The target is peptide methionine sulfoxide reductase from Jannaschia.

Target sequence: MTSARAEAVAAALARLPLGAFRGRSQGRDWLVVRSTFAGGASEKLVARSLDGTGYVSLNLYRLEAGPRLKPCEMPAQRVADFLADLTVPGPPPVTRDGARSPRGRR

Starting minibinder sequence: SSDYIIRIKINDGEFVMELPKEIDVEDLVKIIKENLPDVKISVEKQPGEDDYHFDIESKKSPKDTYKKIKKIVKKLKKELEEKRKKNQ

The two are predicted to dock like this:
Amino acid sequence: MTSARAEAVAAALARLPLGAFRGRSQGRDWLVVRSTFAGGASEKLVARSLDGTGYVSLNLYRLEAGPRLKPCEMPAQRVADFLADLTVPGPPPVTRDGARSPRGRR
Amino acid sequence: SSDYIIRIKINDGEFVMELPKEIDVEDLVKIIKENLPDVKISVEKQPGEDDYHFDIESKKSPKDTYKKIKKIVKKLKKELEEKRKKNQ
Repeated sequence: MTSARAEAVAAALARLPLGAFRGRSQGRDWLVVRSTFAGGASEKLVARSLDGTGYVSLNLYRLEAGPRLKPCEMPAQRVADFLADLTVPGPPPVTRDGARSPRGRR
Repeated sequence: SSDYIIRIKINDGEFVMELPKEIDVEDLVKIIKENLPDVKISVEKQPGEDDYHFDIESKKSPKDTYKKIKKIVKKLKKELEEKRKKNQ
């Protein structure tokens, strides 16, 4: 059964990188792994906080009837809240190692 | 209602479908083997989830094999729907 919660999770996942990445959620830093099966029809996300206290795990399926959220032994709202607050750093600016950005000469 | 999610790997092909929980997975495997005698099937249920992982080795293409499995499941779903109507 499709729900607003499942749709929000699906949209949030779609904006994330595949594979392993760092993110912030709920005031903590996390190592996140997002993987897919069948071209994205099945997705898995596992996240562990860097301080060792947090763990999030879920599967999401993109079916003809709509997205289906299946958390891994945790409440669905915990997964939804985690993803709603998850931010991922953008690409770093090209200014390290003494190279200046184009705006650094202004 | 309640459905299993079936993740199906056929050689290098990957597929996902739903299966009504009224359909016994062991019966589905038997029917697939009867209709597709040249496949090898292993099935694993994920602990704590309603997901089944089918790993299938087939001498035919993954797409053709999946199409035949879809037809089998579609027929089973239709038979289930007909049983529900007769129990009214």

All structures and binding effects described here are computed, not measured.

## Variant 1: positions 8, 16 and 50

In the starting binder, the first baseline, isoleucine 8 changes to serine, valine 16 to phenylalanine and aspartate 50 to glutamine. Predicted binding is reduced, so the baseline stays. Binder Val16, on strand 2, rests against target Phe37 and Ala41, Ile8 grazes that same Phe37, and loop residue Asp50 forms a salt bridge with target Lys70. The variant has no reliable modelled position, but crowding by phenylalanine and the lost charge are plausible costs.

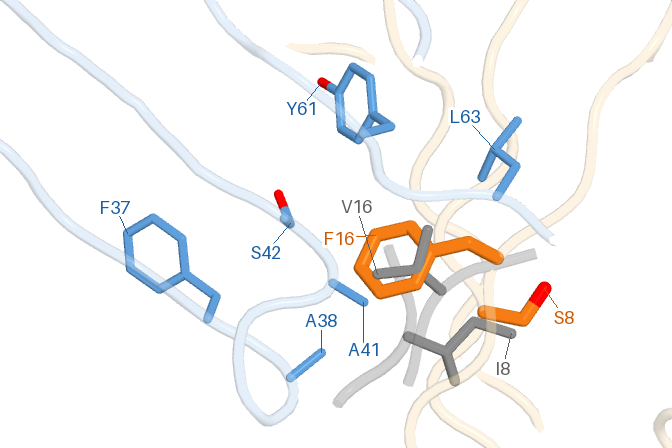
Valine 16 to phenylalanine and isoleucine 8 to serine near target Phe37 and Ala41, with old side chains gray, new ones orange and target residues blue. Throughout, dashed lines are the polar contacts of just the one model drawn; some don't hold up in repeat predictions, and the text doesn't count them.

## Variant 2: positions 14, 16 and 49

Changing glutamate 14 to serine, valine 16 to leucine and glutamate 49 to aspartate is expected to give a weaker binder. Binder Glu14, on strand 2, hydrogen-bonds to the backbone of target Ala38, and loop residue Glu49 to target Asn59. Shorter side chains may not reach these partners, although the variant's placement is too uncertain to tell.

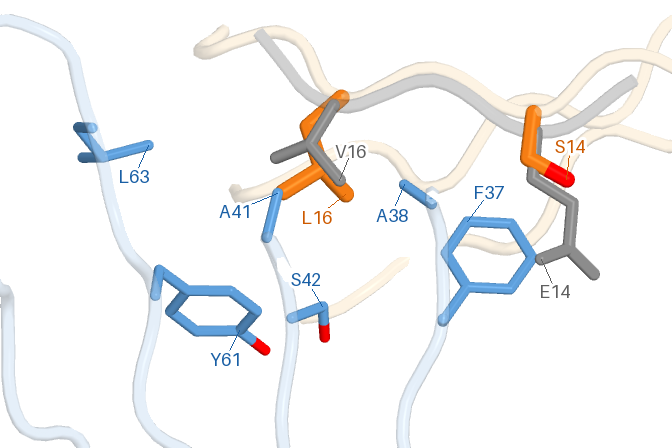
Valine 16 to leucine and glutamate 14 to serine, with target Phe37, Ala38 and Ala41.

## Variant 3: positions 47, 49 and 51

Three loop substitutions, proline 47 to asparagine, glutamate 49 to tyrosine and aspartate 51 to histidine, bring a predicted loss. In the baseline, Glu49 and Asp51 hydrogen-bond to target Asn59 and Tyr61, respectively, while Pro47 makes little contact. No dependable complex emerges, and the rings may be poor replacements for the carboxylates.

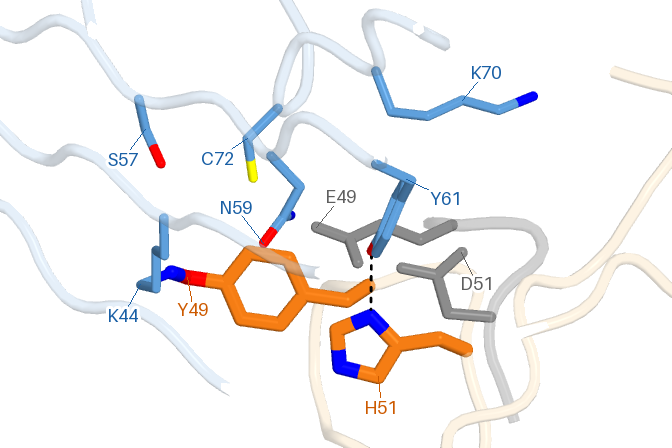
Glutamate 49 to tyrosine and aspartate 51 to histidine, with target Asn59, Tyr61 and Lys70.

## Variant 4: positions 5, 14 and 15

Isoleucine 5 to tyrosine, glutamate 14 to isoleucine and phenylalanine 15 to valine are predicted to destabilize the complex greatly. Binder Ile5, on strand 1, lies against target Tyr61 and Lys70, whereas binder Phe15 is peripheral. The new contacts are uncertain, but tyrosine may fit poorly, and an isoleucine side chain cannot hydrogen-bond to target Ala38.

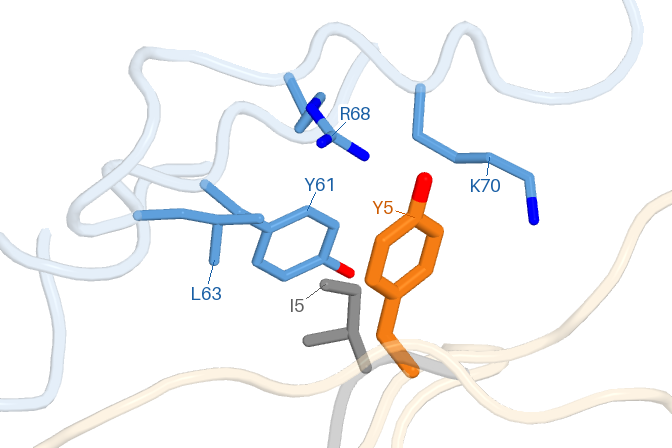
Isoleucine 5 to tyrosine, with target Tyr61, Leu63 and Lys70.

## Variant 5: positions 5, 7 and 50

With isoleucine 5 changed to arginine, arginine 7 to asparagine and aspartate 50 to serine, predicted binding is sharply reduced. Binder Arg7, on strand 1, originally leans on target Phe37. The variant cannot be placed reliably. Adding a positive charge near target Lys70 while removing its acidic partner, binder Asp50, is probably unfavorable.

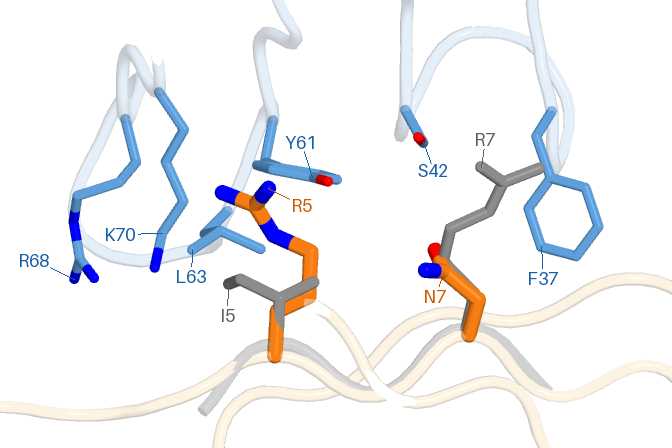
Isoleucine 5 to arginine and arginine 7 to asparagine, overlaid on the baseline pose, with target Phe37, Tyr61 and Lys70.

## Variant 6: positions 7, 14 and 18

This variant takes arginine 7 to tyrosine, glutamate 14 to leucine and glutamate 18 to tryptophan. It is expected to be a much weaker binder. Baseline Glu18, on strand 2, contacts target Leu63 and pairs with target Arg68. Tryptophan cannot form that salt bridge, nor leucine the hydrogen bond to target Ala38, which may explain why no clear binding mode appears.

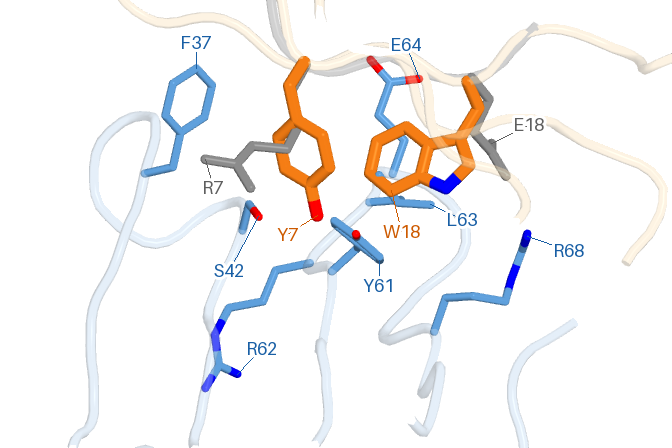
Arginine 7 to tyrosine and glutamate 18 to tryptophan, overlaid on the baseline pose, with target Phe37, Leu63 and Arg68.

## Variant 7: positions 2, 7 and 46

This variant takes serine 2 to aspartate, arginine 7 to glutamate and glutamine 46 to lysine. Predicted binding is greatly improved, and it becomes the baseline.

Binder Glu7 keeps arginine's contact with target Phe37 and adds packing and a hydrogen bond with target Ser42. In the binder's loop, Gln46 has no steady partner, whereas the longer Lys46 hydrogen-bonds to target Asn59 and Tyr61. Position 2 makes no lasting contact either way. Elsewhere, binder Asp51 gains a salt bridge with target Lys70, binder Ile5 loses contact with that lysine, and binder His53 settles against target Phe37. The new polar bonds probably drive the gain, but no substitution is tested alone.

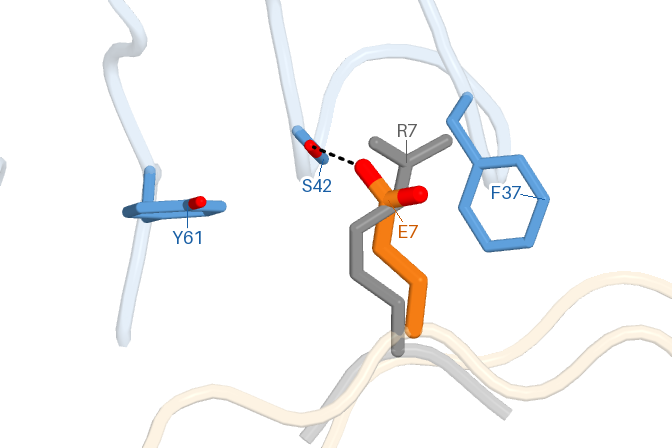
Arginine 7 to glutamate, with target Phe37, Ser42 and Tyr61.

## Variant 8: positions 48, 49 and 54

Glycine 48 to aspartate, glutamate 49 to serine and phenylalanine 54 to leucine are predicted to stabilize the complex greatly. All three carry into the new baseline.

In the binder's loop, Asp48 lies against target Glu73, which glycine only skims, though this brings like charges together. Binder Glu49, by now resting on target Lys70, gives way to a serine that just brushes target Asn59. Position 54, on strand 4, has no steady target contact before or after. Binder Asp3 gains a backbone hydrogen bond to target Lys70, but the contacts do not readily explain so large a gain.

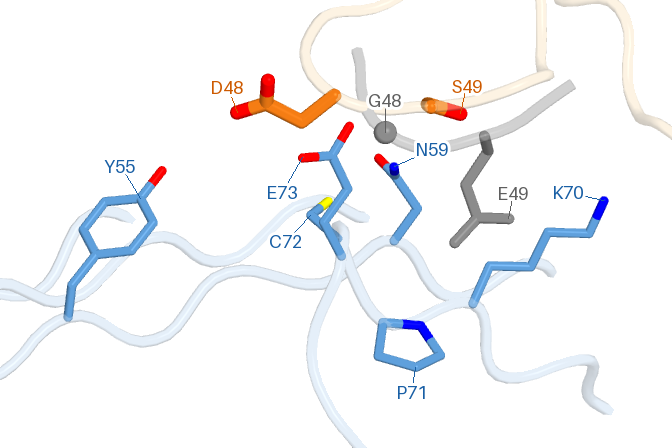
Glycine 48 to aspartate and glutamate 49 to serine, with target Asn59, Lys70 and Glu73.

## Variant 9: positions 14, 15 and 16

Glutamate 14 to isoleucine, phenylalanine 15 to tyrosine and valine 16 to methionine give a large predicted loss, leaving variant 8 as the baseline. This stretch of binder strand 2 covers target Phe37, Ala38 and Ala41. The new arrangement is unresolved, but losing the Glu14 hydrogen bond and lengthening the compact Val16 could each spoil the fit.

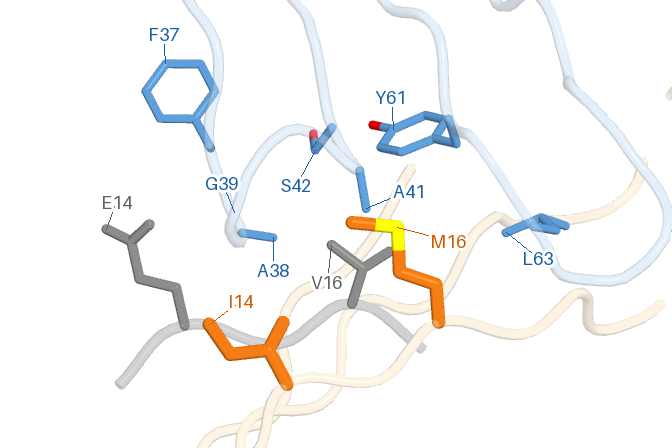
Valine 16 to methionine and glutamate 14 to isoleucine, with target Phe37, Ala38 and Ala41.

## Variant 10: positions 15, 18 and 46

Changing phenylalanine 15 to leucine, glutamate 18 to lysine and lysine 46 to leucine strongly reduces predicted binding. Leucine cannot reproduce the hydrogen bonds from binder Lys46 to target Asn59 and Tyr61, and binder Lys18 could repel target Arg68, which glutamate attracts. Without a trustworthy complex, these remain inferences.

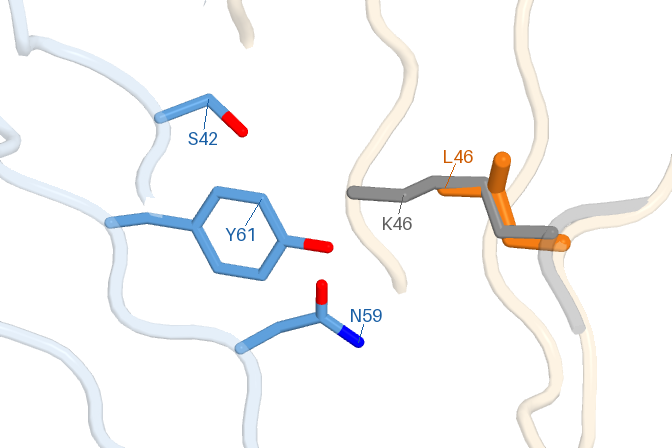
Lysine 46 to leucine, overlaid on the baseline pose, with target Ser42, Asn59 and Tyr61.

## Variant 11: positions 7, 46 and 47

Glutamate 7 to serine, lysine 46 to glutamine and proline 47 to valine are expected to make a far weaker binder. Its position on the target is uncertain. Binder Glu7 and Lys46 supply hydrogen bonds to target Ser42, Asn59 and Tyr61, and their replacements, though polar, may be too short.

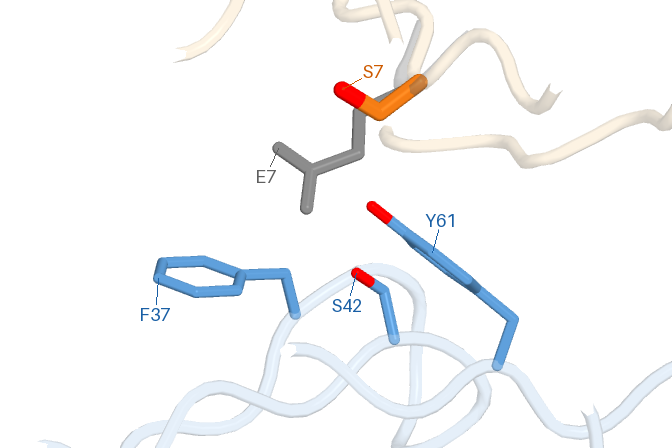
Glutamate 7 to serine, with target Phe37, Ser42 and Tyr61.

## Variant 12: positions 1, 4 and 14

Serine 1 to glutamine, tyrosine 4 to glutamate and glutamate 14 to tyrosine are predicted to destabilize the complex severely. Binder Ser1 and Tyr4 hardly meet the target, so suspicion falls on losing the bond from Glu14 to target Ala38. No firm placement is available to check this.

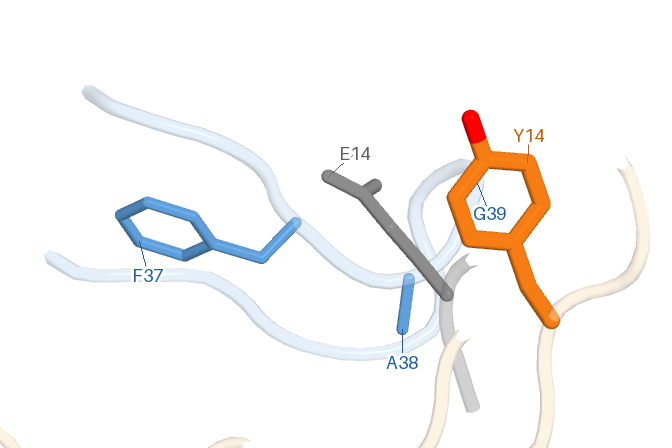
Glutamate 14 to tyrosine, with target Phe37, Ala38 and Gly39.

## Variant 13: positions 14, 18 and 49

Here glutamate 14 changes to arginine, glutamate 18 to glycine and serine 49 to glutamate. The predicted loss is large. Binder Arg14 still contacts target Phe37 but lacks the bond to Ala38, and binder Gly18 gives up the salt bridge with target Arg68. The restored Glu49 only grazes target Lys70.

Binder Glu7 also shifts from target Phe37 and Ser42 to Tyr61, and binder Asp3 loses its backbone bond. Removing polar anchors may therefore unsettle other parts of the interface.

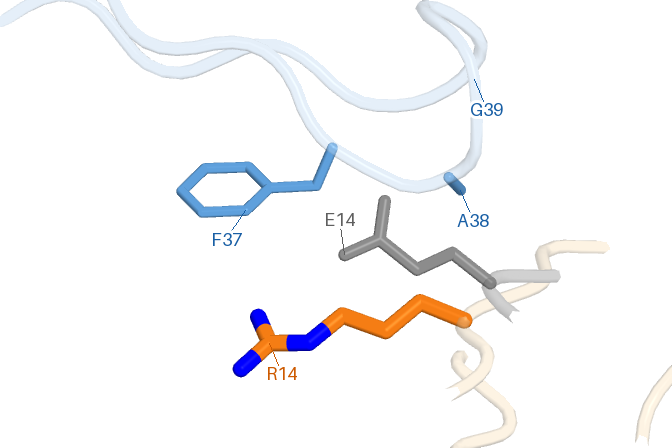
Glutamate 14 to arginine, with target Phe37, Ala38 and Gly39.

## Variant 14: positions 13, 46 and 53

With glycine 13 changed to alanine, lysine 46 to glutamine and histidine 53 to leucine, predicted binding is much reduced. Binder Gly13 has no steady partner, but His53, on strand 4, meets target Phe37. Losing that ring and the Lys46 hydrogen bonds may be responsible, though the variant's contacts cannot be assigned.

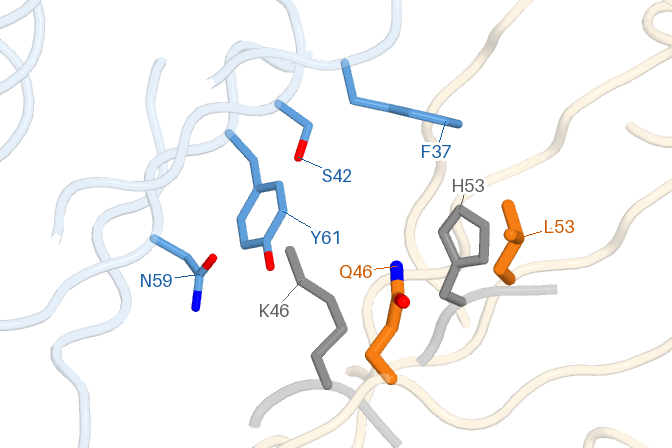
Lysine 46 to glutamine and histidine 53 to leucine, with target Phe37, Asn59 and Tyr61.

## Variant 15: positions 1, 9 and 48

Serine 1 to threonine, lysine 9 to methionine and aspartate 48 to proline yield a large predicted loss. On binder strand 1, Lys9 lies against target Phe37, which methionine scarcely reaches. Proline trades contact with target Glu73 for a glancing one with Cys72. Binder Asp3 loses its backbone bond and Asp51 its packing against target Tyr61, the latter perhaps because proline constrains the loop.

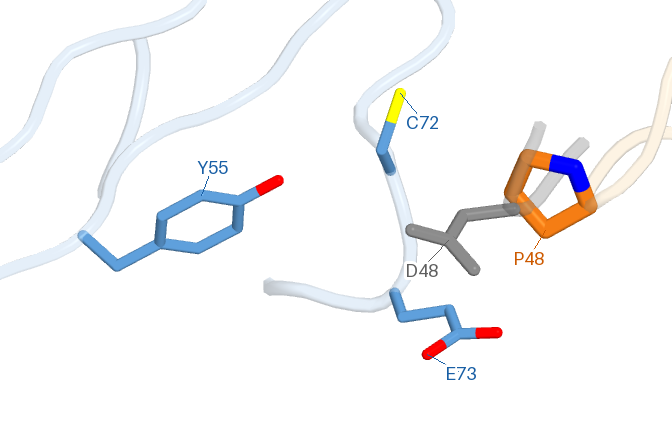
Aspartate 48 to proline, with target Tyr55, Cys72 and Glu73.

## Variant 16: positions 1, 46 and 47

Changing serine 1 to glycine, lysine 46 to glutamine and proline 47 to serine is expected to give a much weaker binder. None of the new residues holds a steady target contact, so the bonds from position 46 to target Asn59 and Tyr61 disappear. Binder Asp3 also loses its backbone bond, and Asp48 its packing. Since Ser1 and Pro47 touch the target only lightly, losing Lys46 is the likeliest cause, though it is not isolated.

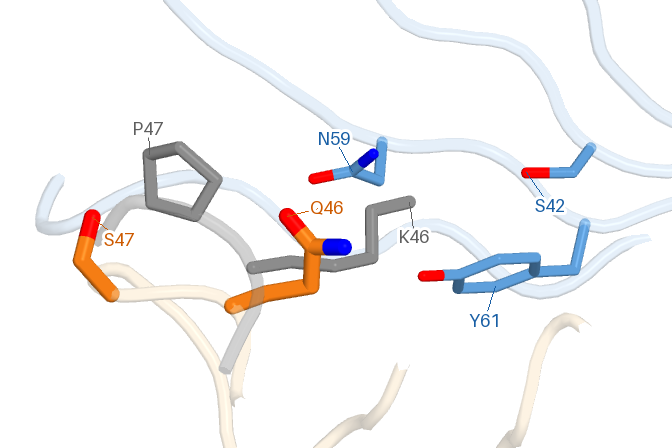
Lysine 46 to glutamine and proline 47 to serine, with target Ser42, Asn59 and Tyr61.

## Variant 17: positions 5, 7 and 49

Isoleucine 5 to asparagine, glutamate 7 to asparagine and serine 49 to histidine sharply reduce predicted binding. In this baseline, Ile5 nestles against target Tyr61 and Leu63. Asparagine probably suits that hydrophobic patch poorly, and at position 7 it may fall short of target Ser42. The modelled complex is too uncertain to confirm either idea.

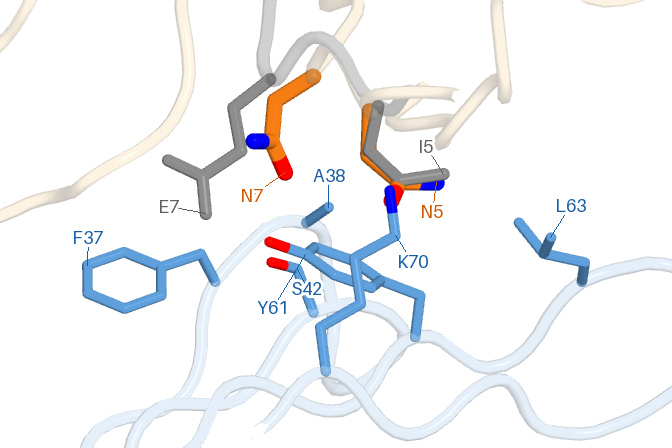
Glutamate 7 to asparagine and isoleucine 5 to asparagine, with target Ser42, Tyr61 and Leu63.

## Variant 18: positions 5, 14 and 51

Isoleucine 5 to leucine, glutamate 14 to isoleucine and aspartate 51 to tyrosine are predicted to destabilize the complex greatly. No convincing binding mode remains. Leucine is a conservative change, but the other substitutions remove the carboxylates that bond to target Ala38, Tyr61 and Lys70, plausibly the greater cost.

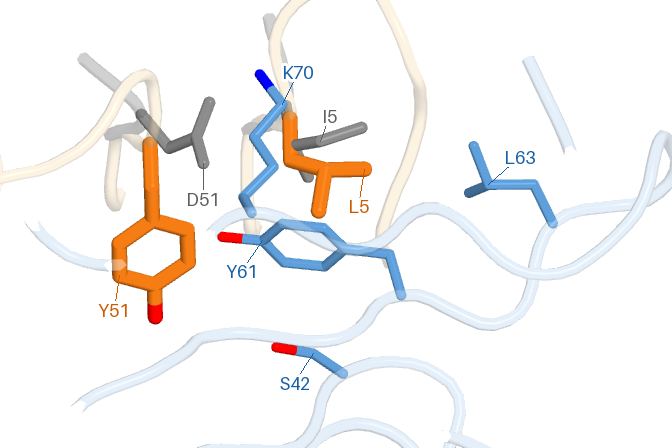
Isoleucine 5 to leucine and aspartate 51 to tyrosine, overlaid on the baseline pose, with target Tyr61, Leu63 and Lys70.

## Variant 19: positions 4, 7 and 18

Tyrosine 4 to alanine, glutamate 7 to aspartate and glutamate 18 to arginine bring a large predicted loss. Binder Asp7 keeps the charge but may miss target Ser42, while binder Arg18 would set a positive charge beside target Arg68. The variant's actual contacts are undetermined.

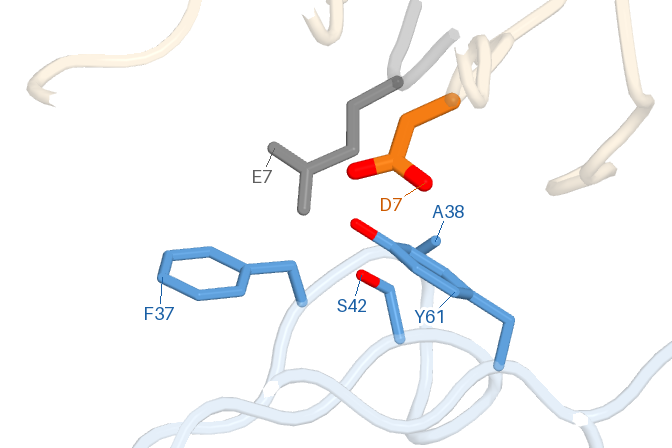
Glutamate 7 to aspartate, with target Phe37, Ser42 and Tyr61.

## What the predictions favor

The best design is variant 8, expected to bind far more strongly than the start. It carries serine 2 to aspartate, arginine 7 to glutamate, glutamine 46 to lysine, glycine 48 to aspartate, glutamate 49 to serine and phenylalanine 54 to leucine.

Final sequence: SDDYIIEIKINDGEFVMELPKEIDVEDLVKIIKENLPDVKISVEKKPDSDDYHLDIESKKSPKDTYKKIKKIVKKLKKELEEKRKKNQ

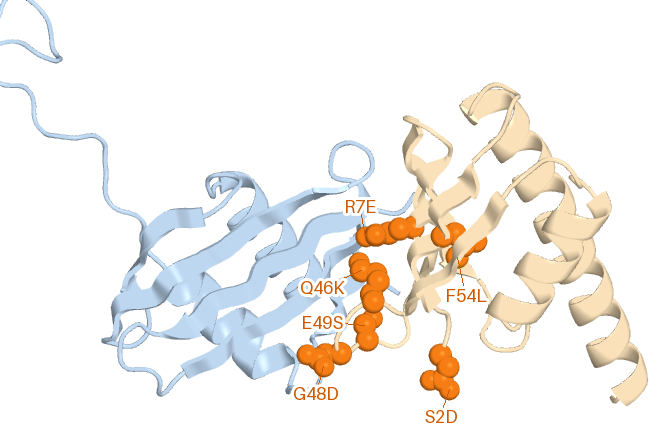
The final complex, with the target pale blue, the binder pale orange and side chains that differ from the start as orange spheres.

The predictions favor branched hydrophobic residues at two binder strand positions: Ile5 against target Tyr61 and Leu63, and Val16 against target Phe37 and Ala41. Binder Glu7, Lys9, Glu14 and His53 also gather around target Phe37.

They also favor polar side chains with suitable reach and charge. On the binder's strands, these are glutamates at 7, 14 and 18, for target Ser42, the Ala38 backbone and Arg68, respectively. In its loop, they are lysine at 46, for target Asn59 and Tyr61, and aspartate at 51, for target Tyr61 and Lys70. Binder Asp3 adds a backbone bond, while the role of Asp48 is unclear.

Because substitutions always come in groups, individual effects are inferred. With that caution, the predictions argue against replacing Ile5, Glu14 or Lys46, shortening Glu7, enlarging Val16, removing or reversing the charge at 18, or placing an aromatic ring at 51.